# Side-chain changes in a minibinder against Mesomycoplasma thioredoxin

The target was thioredoxin from Mesomycoplasma.

Target sequence: MPTFNLSTTEEILSKIKSSKAAILVFHQPGCGMCVMFDTTIEETSAQYPELDIIRFNIRENIQYAREEGITGTPTTFFYKDGKLVAKEIGYFKIEKMSAILKEKSIF

Starting binder sequence: NEELRRLKREVRRRAREFLEEYGDEAEEGDDFLIGAQIRFLREHGEEFVGDIDDLEEMERFEEYFLRDLENLKEEVEERRRRQ

Predicted complex (target, then binder):
């Protein structure tokens, strides 16, 4: 399953550690930009079936969001082999998603 | 495209106006979600529309952005009423 909805710090960190390629998407209820970004996420899942996509609702674990320095939603962290290699704040399209994945040698 | 640029200016203007009225709540509030959203708007609100290059996409962005601002405004106003 390419998309995971996780909320505990342990679940999130475990999934990142076990994934060759992952993105962590910070979102929250009532976030219009997050609804718009869901289109980009769906397109990403379709184009990159081996990418693990972790969706995390920051309201379910505000402490983790604070520890990661989240200042707004949506925010996307990119991981390769369990290591953070990029952060992108805000809404962006599939073209930019693909460019970052390529630039950081995730695919 | 003039209409695309007009919508970007409108979004930036609305972000600036929101920050003028409500921006101080980020510094004084202890509600992580309100403060974080205001700080994000202060730091990035003028920049994040720059990658949008399609009019229909910009129209959708504006709609959702204004909805986000209204929701944030209501959260700040509700906090003010509790104080």
């Amino acid at each position: 399953m390419p998309t995971f909805n996780l909320s505990t710090t342990e679940e999130i960190l475990s999934k990142i550690k076990s994934s060759k390629a992952a993105i962590l998407v910070f979102h929250q209820p009532g976030c219009g930009m997050c609804v718009m970004f869901d289109t980009t996420i769906e397109e990403t899942s379709a184009q990159y079936p081996e990418l693990d996509i972790i969706r995390f609702n920051i309201r379910e674990n505000i402490q983790y969001a604070r520890e990661e320095g989240i200042t707004g939603t949506p925010t996307t962290f990119f991981y390769k082999d369990g290591k953070l290699v990029a952060k992108e704040i805000g809404y962006f399209k599939i073209e930019k998603m693909s460019a970052i994945l390529k630039e950081k040698s995730i695919f | 495209n003039e209409e695309l640029r007009r919508l970007k200016r409108e979004v930036r203007r609305r972000a600036r106006e929101f920050l003028e009225e409500y921006g101080d709540e980020a510094e004084e509030g202890d509600d992580f979600l309100i403060g974080a959203q205001i700080r994000f708007l202060r730091e990035h609100g003028e920049e994040f529309v720059g990658d949008i290059d399609d009019l229909e996409e910009m129209e959708r962005f504006e709609e959702y952005f204004l909805r986000d601002l209204e929701n944030l405004k209501e959260e700040v106003e509700e906090r003010r009423r509790r104080q």

All structures and binding outcomes described here were computed by a predictive model rather than measured.

## 1. Positions 40, 64 and 68

The first step changed the binder from F to K at position 40, Y to R at 64 and D to A at 68, giving a poorer predicted binder. The variant could not be placed reliably on the target. In the starting design, F40 in helix 2 lay against target G72 and I89. In helix 3, Y64 covered target G32, M33, V35 and M36, while D68 hydrogen-bonded to the backbone of target G32 and M33. Charges probably suited these nonpolar patches badly, and alanine lacked aspartate's acceptor oxygens. The starting design remained the incumbent, the best so far.

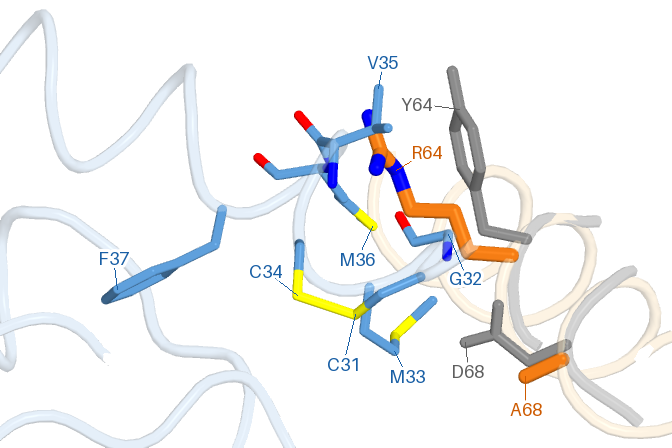
Y to R at 64 and D to A at 68, overlaid on the earlier pose near target C31 to F37, with old side chains gray, new ones orange and target residues blue. In every panel, a dashed line is a polar contact in that particular model; the text goes by what most predictions agree on, which may be fewer bonds.

## 2. Positions 40 and 61

Changing F to H at position 40 and F to S at 61 was predicted to be deleterious. No dependable pose emerged. Binder F61 had rested on target M33 and M36, whose flexible side chains pack well against rings. Serine offered little to cover them, and histidine brought polarity toward target I89.

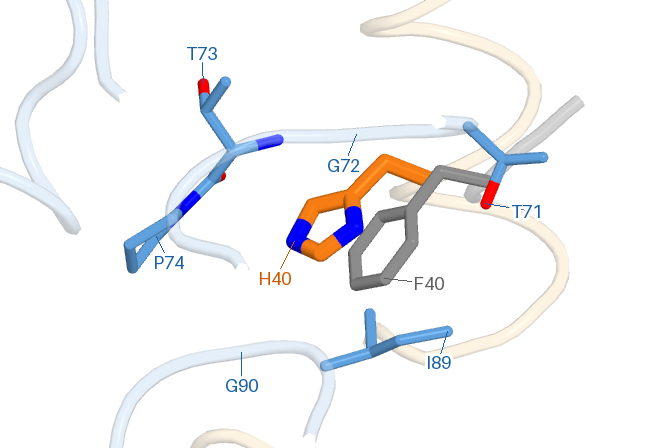
F to H at 40, beside target G72, T73 and I89.

## 3. Positions 57, 60 and 64

With E to P at position 57, R to H at 60 and Y to R at 64, the design was a poorer predicted binder. Its placement was uncertain. Binder E57 had formed a hydrogen bond with target Y91 and a salt bridge with K93, whereas R60 only grazed target M36. Proline could make neither bond and may have disturbed helix 3, which also lost its ring at 64.

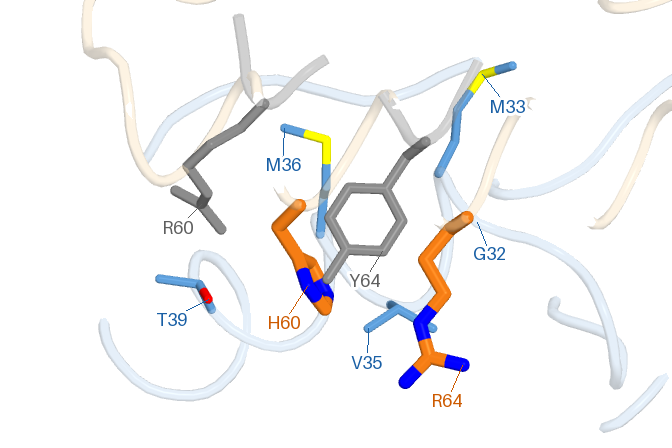
Y to R at 64 and R to H at 60, near target M33, V35 and M36.

## 4. Positions 43, 60 and 68

This step combined E to F at position 43, R to Y at 60 and D to N at 68, and was predicted to be deleterious. The model settled on no convincing complex. Binder E43 had no lasting contact to lose, and R60 very little. Suspicion therefore fell on D68, since a neutral amide generally accepts backbone hydrogen bonds less strongly than a carboxylate.

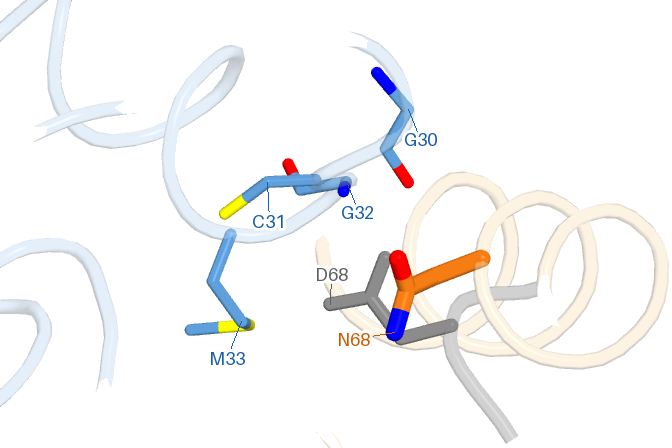
D to N at 68, beside target G30 to M33.

## 5. Positions 32 and 61

Changing F to Y at position 32 and F to Y at 61 produced a better predicted binder, which became the incumbent. Binder F32 had packed against target I62, A65 and R66. Y32 kept R66 and added a hydrogen bond to the backbone of target I70, while Y61 stayed on target M33 and M36. Elsewhere, binder H44 left target I89, and binder D51 lost its salt bridge to target K96. The new hydrogen bond was a plausible source of the gain, although neither tyrosine was tested alone.

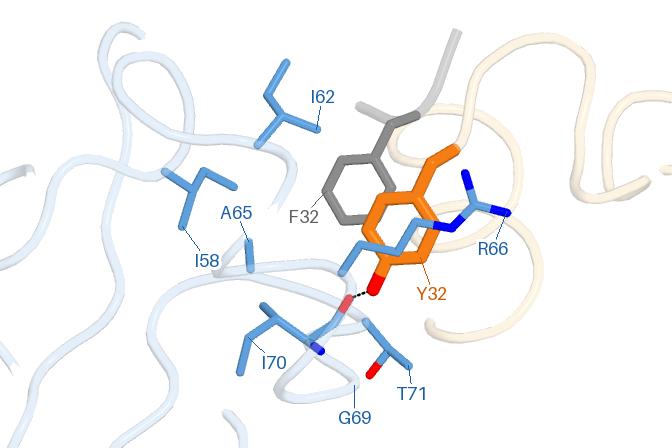
F to Y at 32, among target I62, A65, R66 and I70.

## 6. Positions 33, 57 and 64

The combination of L to D at position 33, E to L at 57 and Y to M at 64 was predicted to be strongly deleterious. The binding geometry was left unresolved. Binder L33 had nestled against target I58, R59 and I62, a partly hydrophobic site where burying a carboxylate would probably be costly. The polar bonds of binder E57 and the broad ring of Y64 were removed as well.

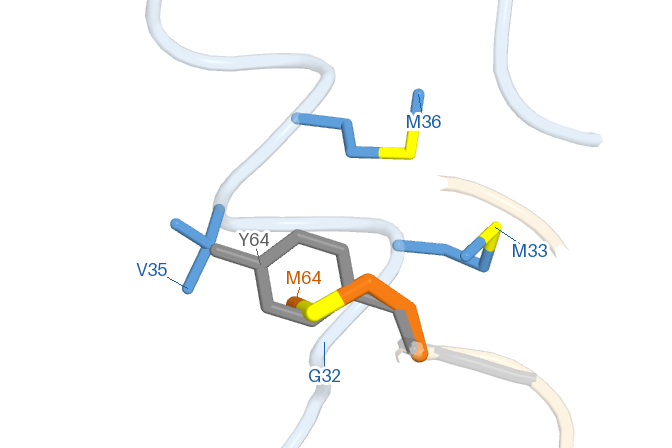
Y to M at 64, overlaid on the earlier pose near target G32, M33, V35 and M36.

## 7. Positions 57, 60 and 61

Changing E to L at position 57, R to Q at 60 and Y to T at 61 gave a much poorer predicted binder. It had no trustworthy pose. Leucine could not reproduce the bonds from binder E57 to target Y91 and K93. Threonine, short and less suited to helices, was probably a weak substitute for the ring over target M33 and M36.

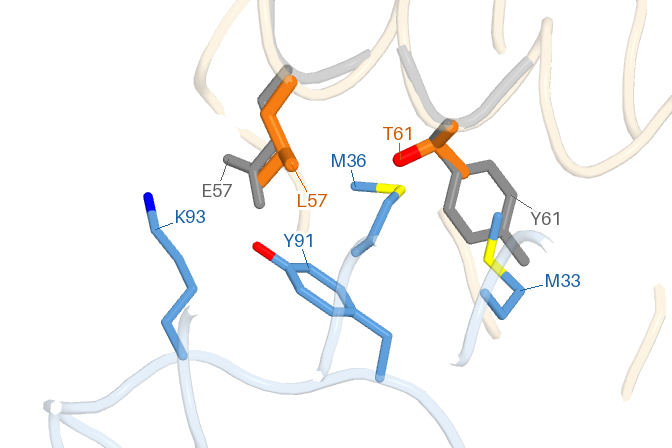
E to L at 57 and Y to T at 61, overlaid on the earlier pose near target M33, M36, Y91 and K93.

## 8. Positions 51 and 68

Together, D to M at position 51 and D to H at 68 were predicted to be highly deleterious. The variant's position on the target was again unclear. Binder D51 had no stable partner in the incumbent, but D68 bonded to the backbone of target G32 and M33. Backbone NH groups at the start of a helix welcome a carboxylate, so histidine was the likelier culprit.

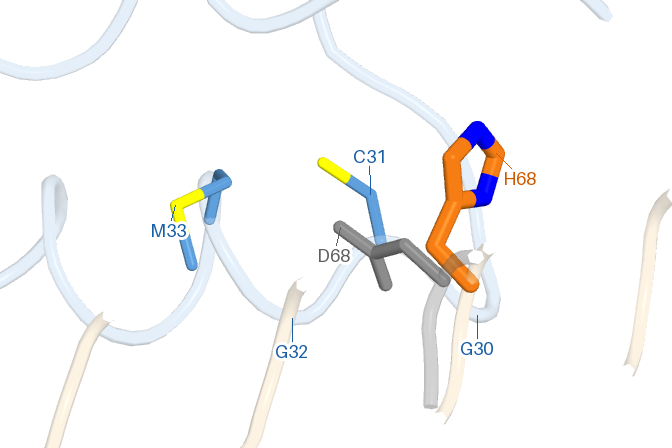
D to H at 68, overlaid on the earlier pose beside target G30 to M33.

## 9. Positions 40, 51 and 60

Changing F to M at position 40, D to M at 51 and R to H at 60 yielded a much better predicted binder, the new incumbent. The pose shifted. Binder F40 had touched target T71, G72 and I89, whereas M40 lay among target M33, G72, T73 and I89, perhaps because its flexible chain could follow the surface. Binder M51 reached target Y91, and H60 settled on target M36.

Elsewhere, binder Y32 gained packing on target I62 and A65, and binder Q37 bonded to the backbone of target G30. Binder A36, Y61 and Y64 drew away from target T71, M33 and G32, respectively. Credit belonged to the combination, as M51 and H60 had each appeared in a poorer predicted binder.

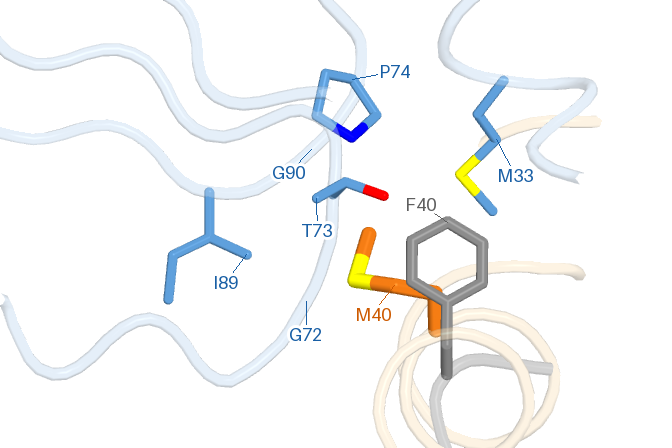
F to M at 40, with the earlier binder superposed on the variant's pose, near target M33, G72, T73 and I89.

## 10. Positions 36 and 39

A much poorer predicted binder resulted from A to D at position 36 and R to V at 39. Binder A36 had only brushed the target, and D36 added hydrogen bonds to target Q28 and the G72 backbone. V39, however, gave up arginine's packing and backbone hydrogen bond at target T71. The new bonds presumably could not repay that loss, or the cost of taking a charge out of water.

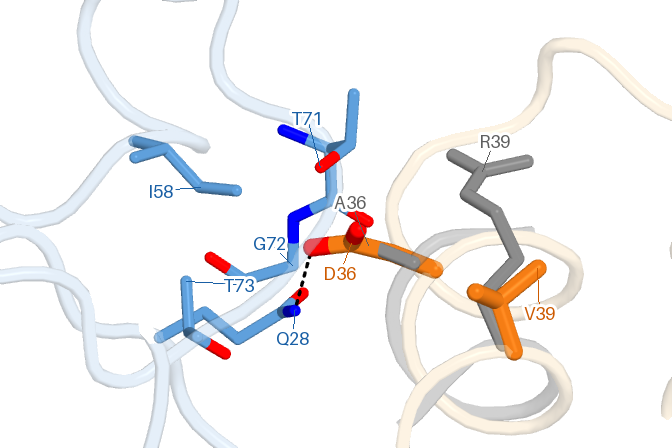
A to D at 36 and R to V at 39, near target Q28, T71 and G72.

## 11. Positions 39, 40 and 48

Changing R to Y at position 39, M to Y at 40 and F to V at 48 was predicted to be severely deleterious. No credible arrangement was found. Binder F48 had spanned target M33, M36 and Y91, probably too wide a patch for valine. The tyrosines may also have fitted poorly where two flexible chains had followed the target loop around T71 and G72.

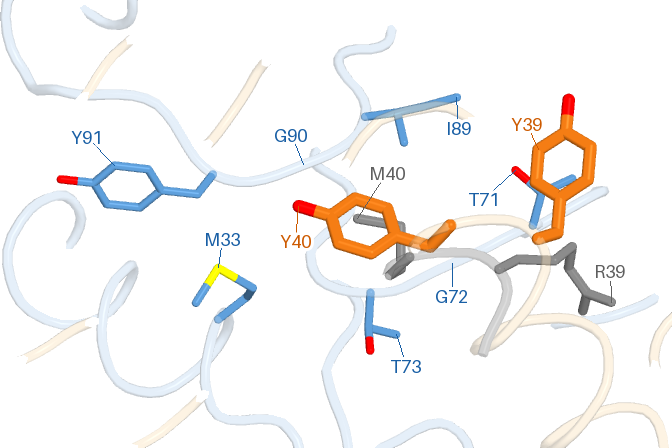
M to Y at 40 and R to Y at 39, near target M33, T71, G72 and I89.

## 12. Positions 32 and 37

With Y to F at position 32 and Q to E at 37, the variant was a poorer predicted binder. Binder F32 still packed on target I62, A65 and R66, but touched I70 without hydrogen-bonding to it. E37 lost glutamine's bond to the target G30 backbone, and binder D68 came away from target G30 and G32. Both changes removed a hydrogen-bond donor, suggesting that packing alone was an incomplete substitute.

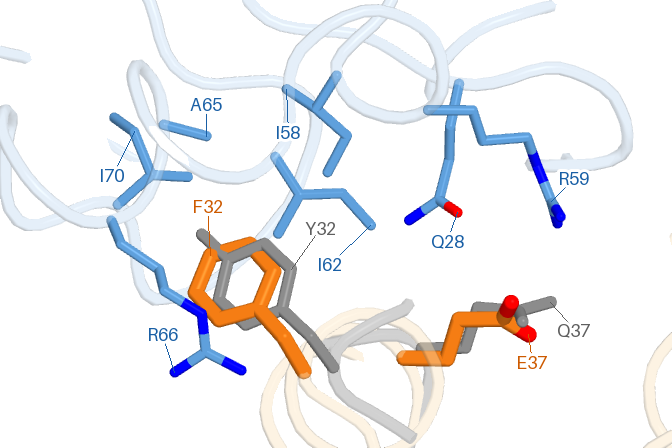
Y to F at 32 and Q to E at 37, near target Q28, R59, I62, R66 and I70.

## 13. Positions 39, 48 and 61

This step changed R to T at position 39, F to V at 48 and Y to L at 61, and was predicted to be strongly deleterious. Binder T39 scarcely reached target T71, V48 lost target M36, and L61 kept M36 but lost target G32. Binder L33 also parted from target I62, and binder Q37 from target G30. The smaller side chains apparently left the interface underfilled.

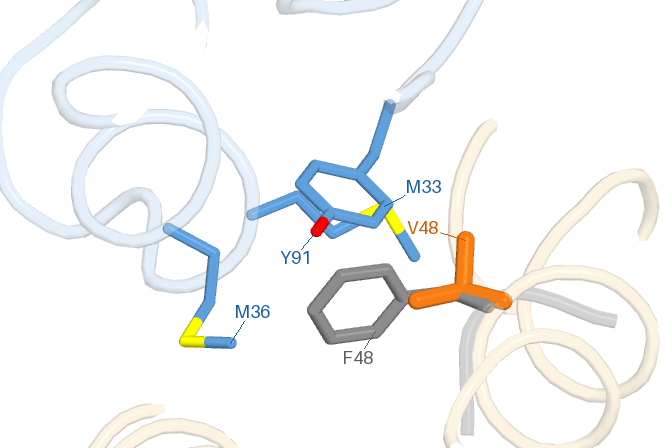
F to V at 48, beside target M33, M36 and Y91.

## 14. Positions 32, 48 and 68

Changing Y to H at position 32, F to I at 48 and D to E at 68 made a far poorer predicted binder. The model could not position it with confidence. Histidine was probably too short to both cover target I62 and bond to I70, and isoleucine lacked the flat face of binder F48. E68 at least preserved the carboxylate.

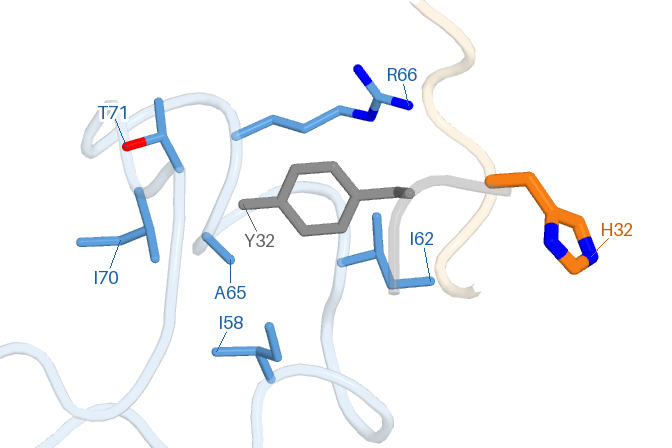
Y to H at 32, overlaid on the earlier pose among target I62, A65, R66 and I70.

## 15. Positions 36, 37 and 68

The changes A to L at position 36, Q to K at 37 and D to E at 68 were together predicted to be neutral, so the incumbent stayed. Binder L36 packed on target I70, T71 and G72. K37 lay against target Q28 and G30, and its backbone hydrogen bond went to P29 instead of G30. Binder E68 kept aspartate's contacts with target G30 and G32. The polar roles thus seemed preserved, while the added packing brought no net gain.

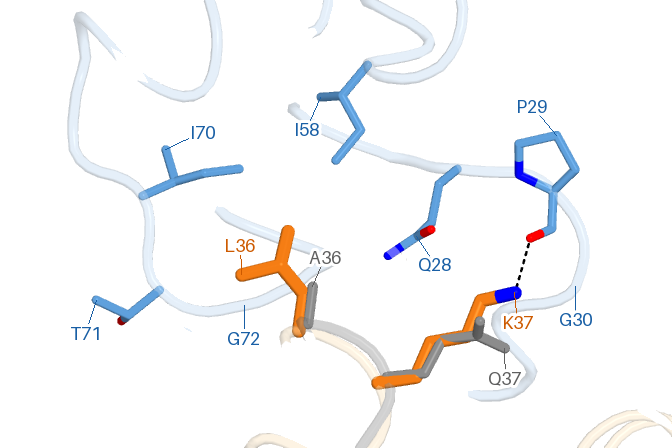
A to L at 36 and Q to K at 37, near target Q28 to G30 and I70 to G72.

## 16. Positions 33, 37 and 57

Changing L to H at position 33, Q to F at 37 and E to S at 57 was predicted to be highly deleterious. The pose became indeterminate. Histidine brought a polar ring to leucine's site among target Q28, I58, R59 and I62, and phenylalanine could not donate a hydrogen bond to target G30. Binder E57, which by then only packed on target M36, may have mattered less.

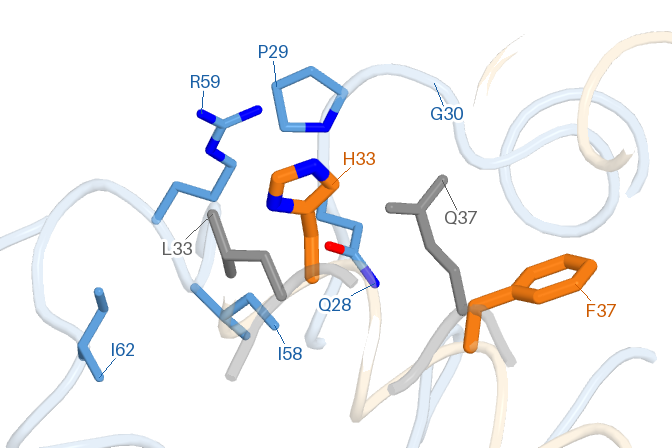
L to H at 33 and Q to F at 37, near target Q28, G30, I58 and I62.

## 17. Positions 33 and 37

The pair L to E at position 33 and Q to D at 37 gave a much poorer predicted binder. Binder E33 retained only target R59, and D37 made no persistent contact. Binder Y64 gained target G32, but binder M40 lost target M33, and D68 lost target G30 and G32. Despite the nearby arginine, this region appeared to prefer nonpolar bulk and a donor over acids.

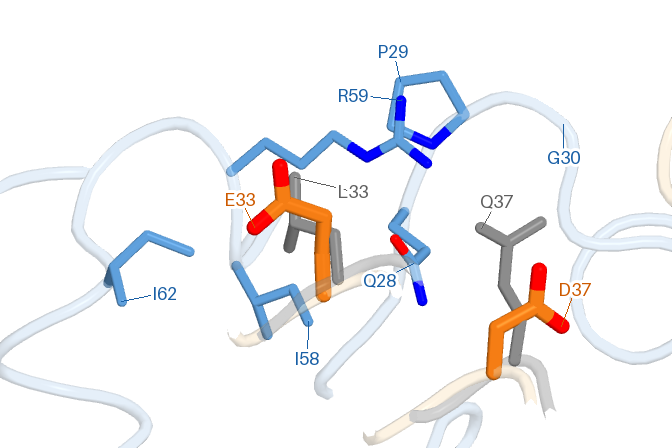
L to E at 33 and Q to D at 37, near target Q28, G30, I58, R59 and I62.

## 18. Positions 32, 40 and 64

Changing Y to F at position 32, M to L at 40 and Y to M at 64 was predicted to be severely deleterious. No reliable complex formed in the model. The binder lost the hydroxyl facing target I70 and the ring on target V35, and branched leucine may have fitted less well between target M33 and I89. The earlier contacts did not fully explain so large an effect from such conservative changes.

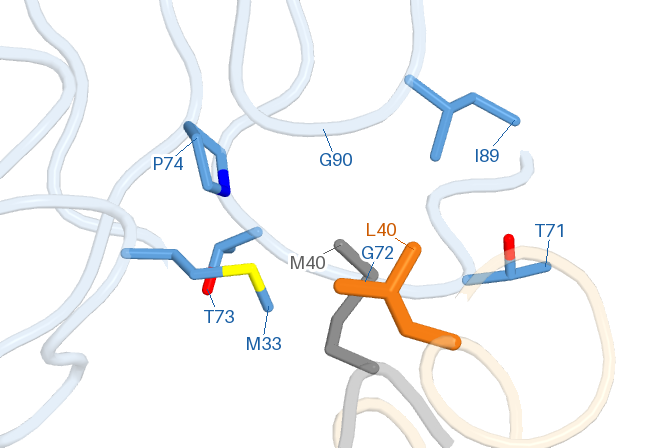
M to L at 40, among target M33, G72, T73 and I89.

## 19. Positions 57 and 60

Changing E to K at position 57 and H to Y at 60 was predicted to be neutral, leaving the incumbent in place. Binder K57 packed on target M36 as glutamate had, and Y60 added target V35 while keeping M36. The tolerated charge reversal suggested that position 57 no longer depended on an acid in the shifted pose.

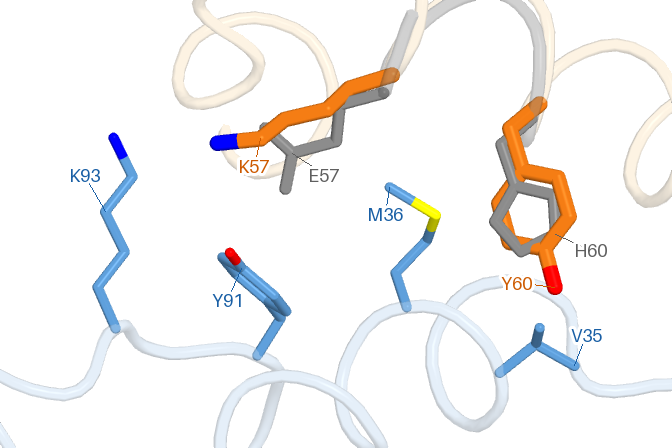
E to K at 57 and H to Y at 60, near target V35, M36, Y91 and K93.

## The resulting design

The best design came from step 9, carrying Y32 and Y61 from step 5 along with M40, M51 and H60. It was a far better predicted binder than the start, with a confidently modelled interface.

Final binder sequence: NEELRRLKREVRRRAREFLEEYGDEAEEGDDYLIGAQIRMLREHGEEFVGMIDDLEEMEHYEEYFLRDLENLKEEVEERRRRQ

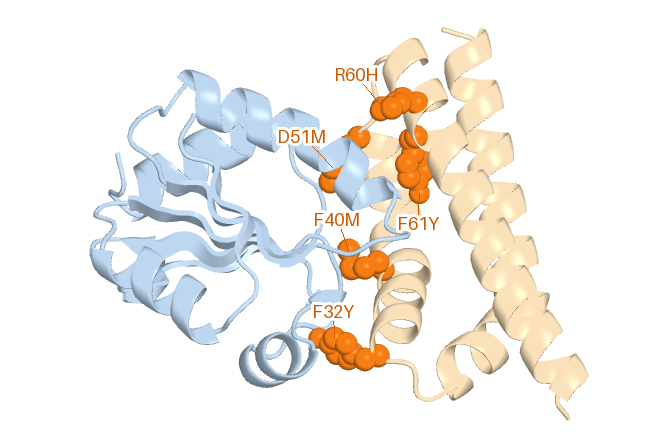
The whole final complex, with the target pale blue, the binder pale orange and the side chains that differ from the start as orange spheres.

## What this target wants from a binder

Because changes always came in groups, preferences at single positions remained inferences. The predictions favored broad, largely nonpolar cover over target M33, V35, M36, I89 and Y91. That cover came from aromatic rings at binder positions 48, 61 and 64 and methionines at 40 and 51, supported by H44 and H60. Binder L33 supplied hydrophobic packing against target I58 and I62.

The predictions also favored side chains that bonded to the target's backbone: tyrosine at binder position 32 for I70, a donor such as glutamine or lysine at 37 for G30 or P29, arginine at 39 for T71, and a carboxylate at 68 for G32. In the final pose, positions 57 and 60 tolerated lysine and tyrosine, and 36 accepted leucine.

Poorer predicted binders carried polar residues at 33, acids at 36 or 37, shorter side chains at 39, non-aromatic residues at 48, 61 or 64, or no carboxylate at 68. At 40, the predictions favored methionine, while every variant with lysine, histidine, tyrosine or leucine there fared worse.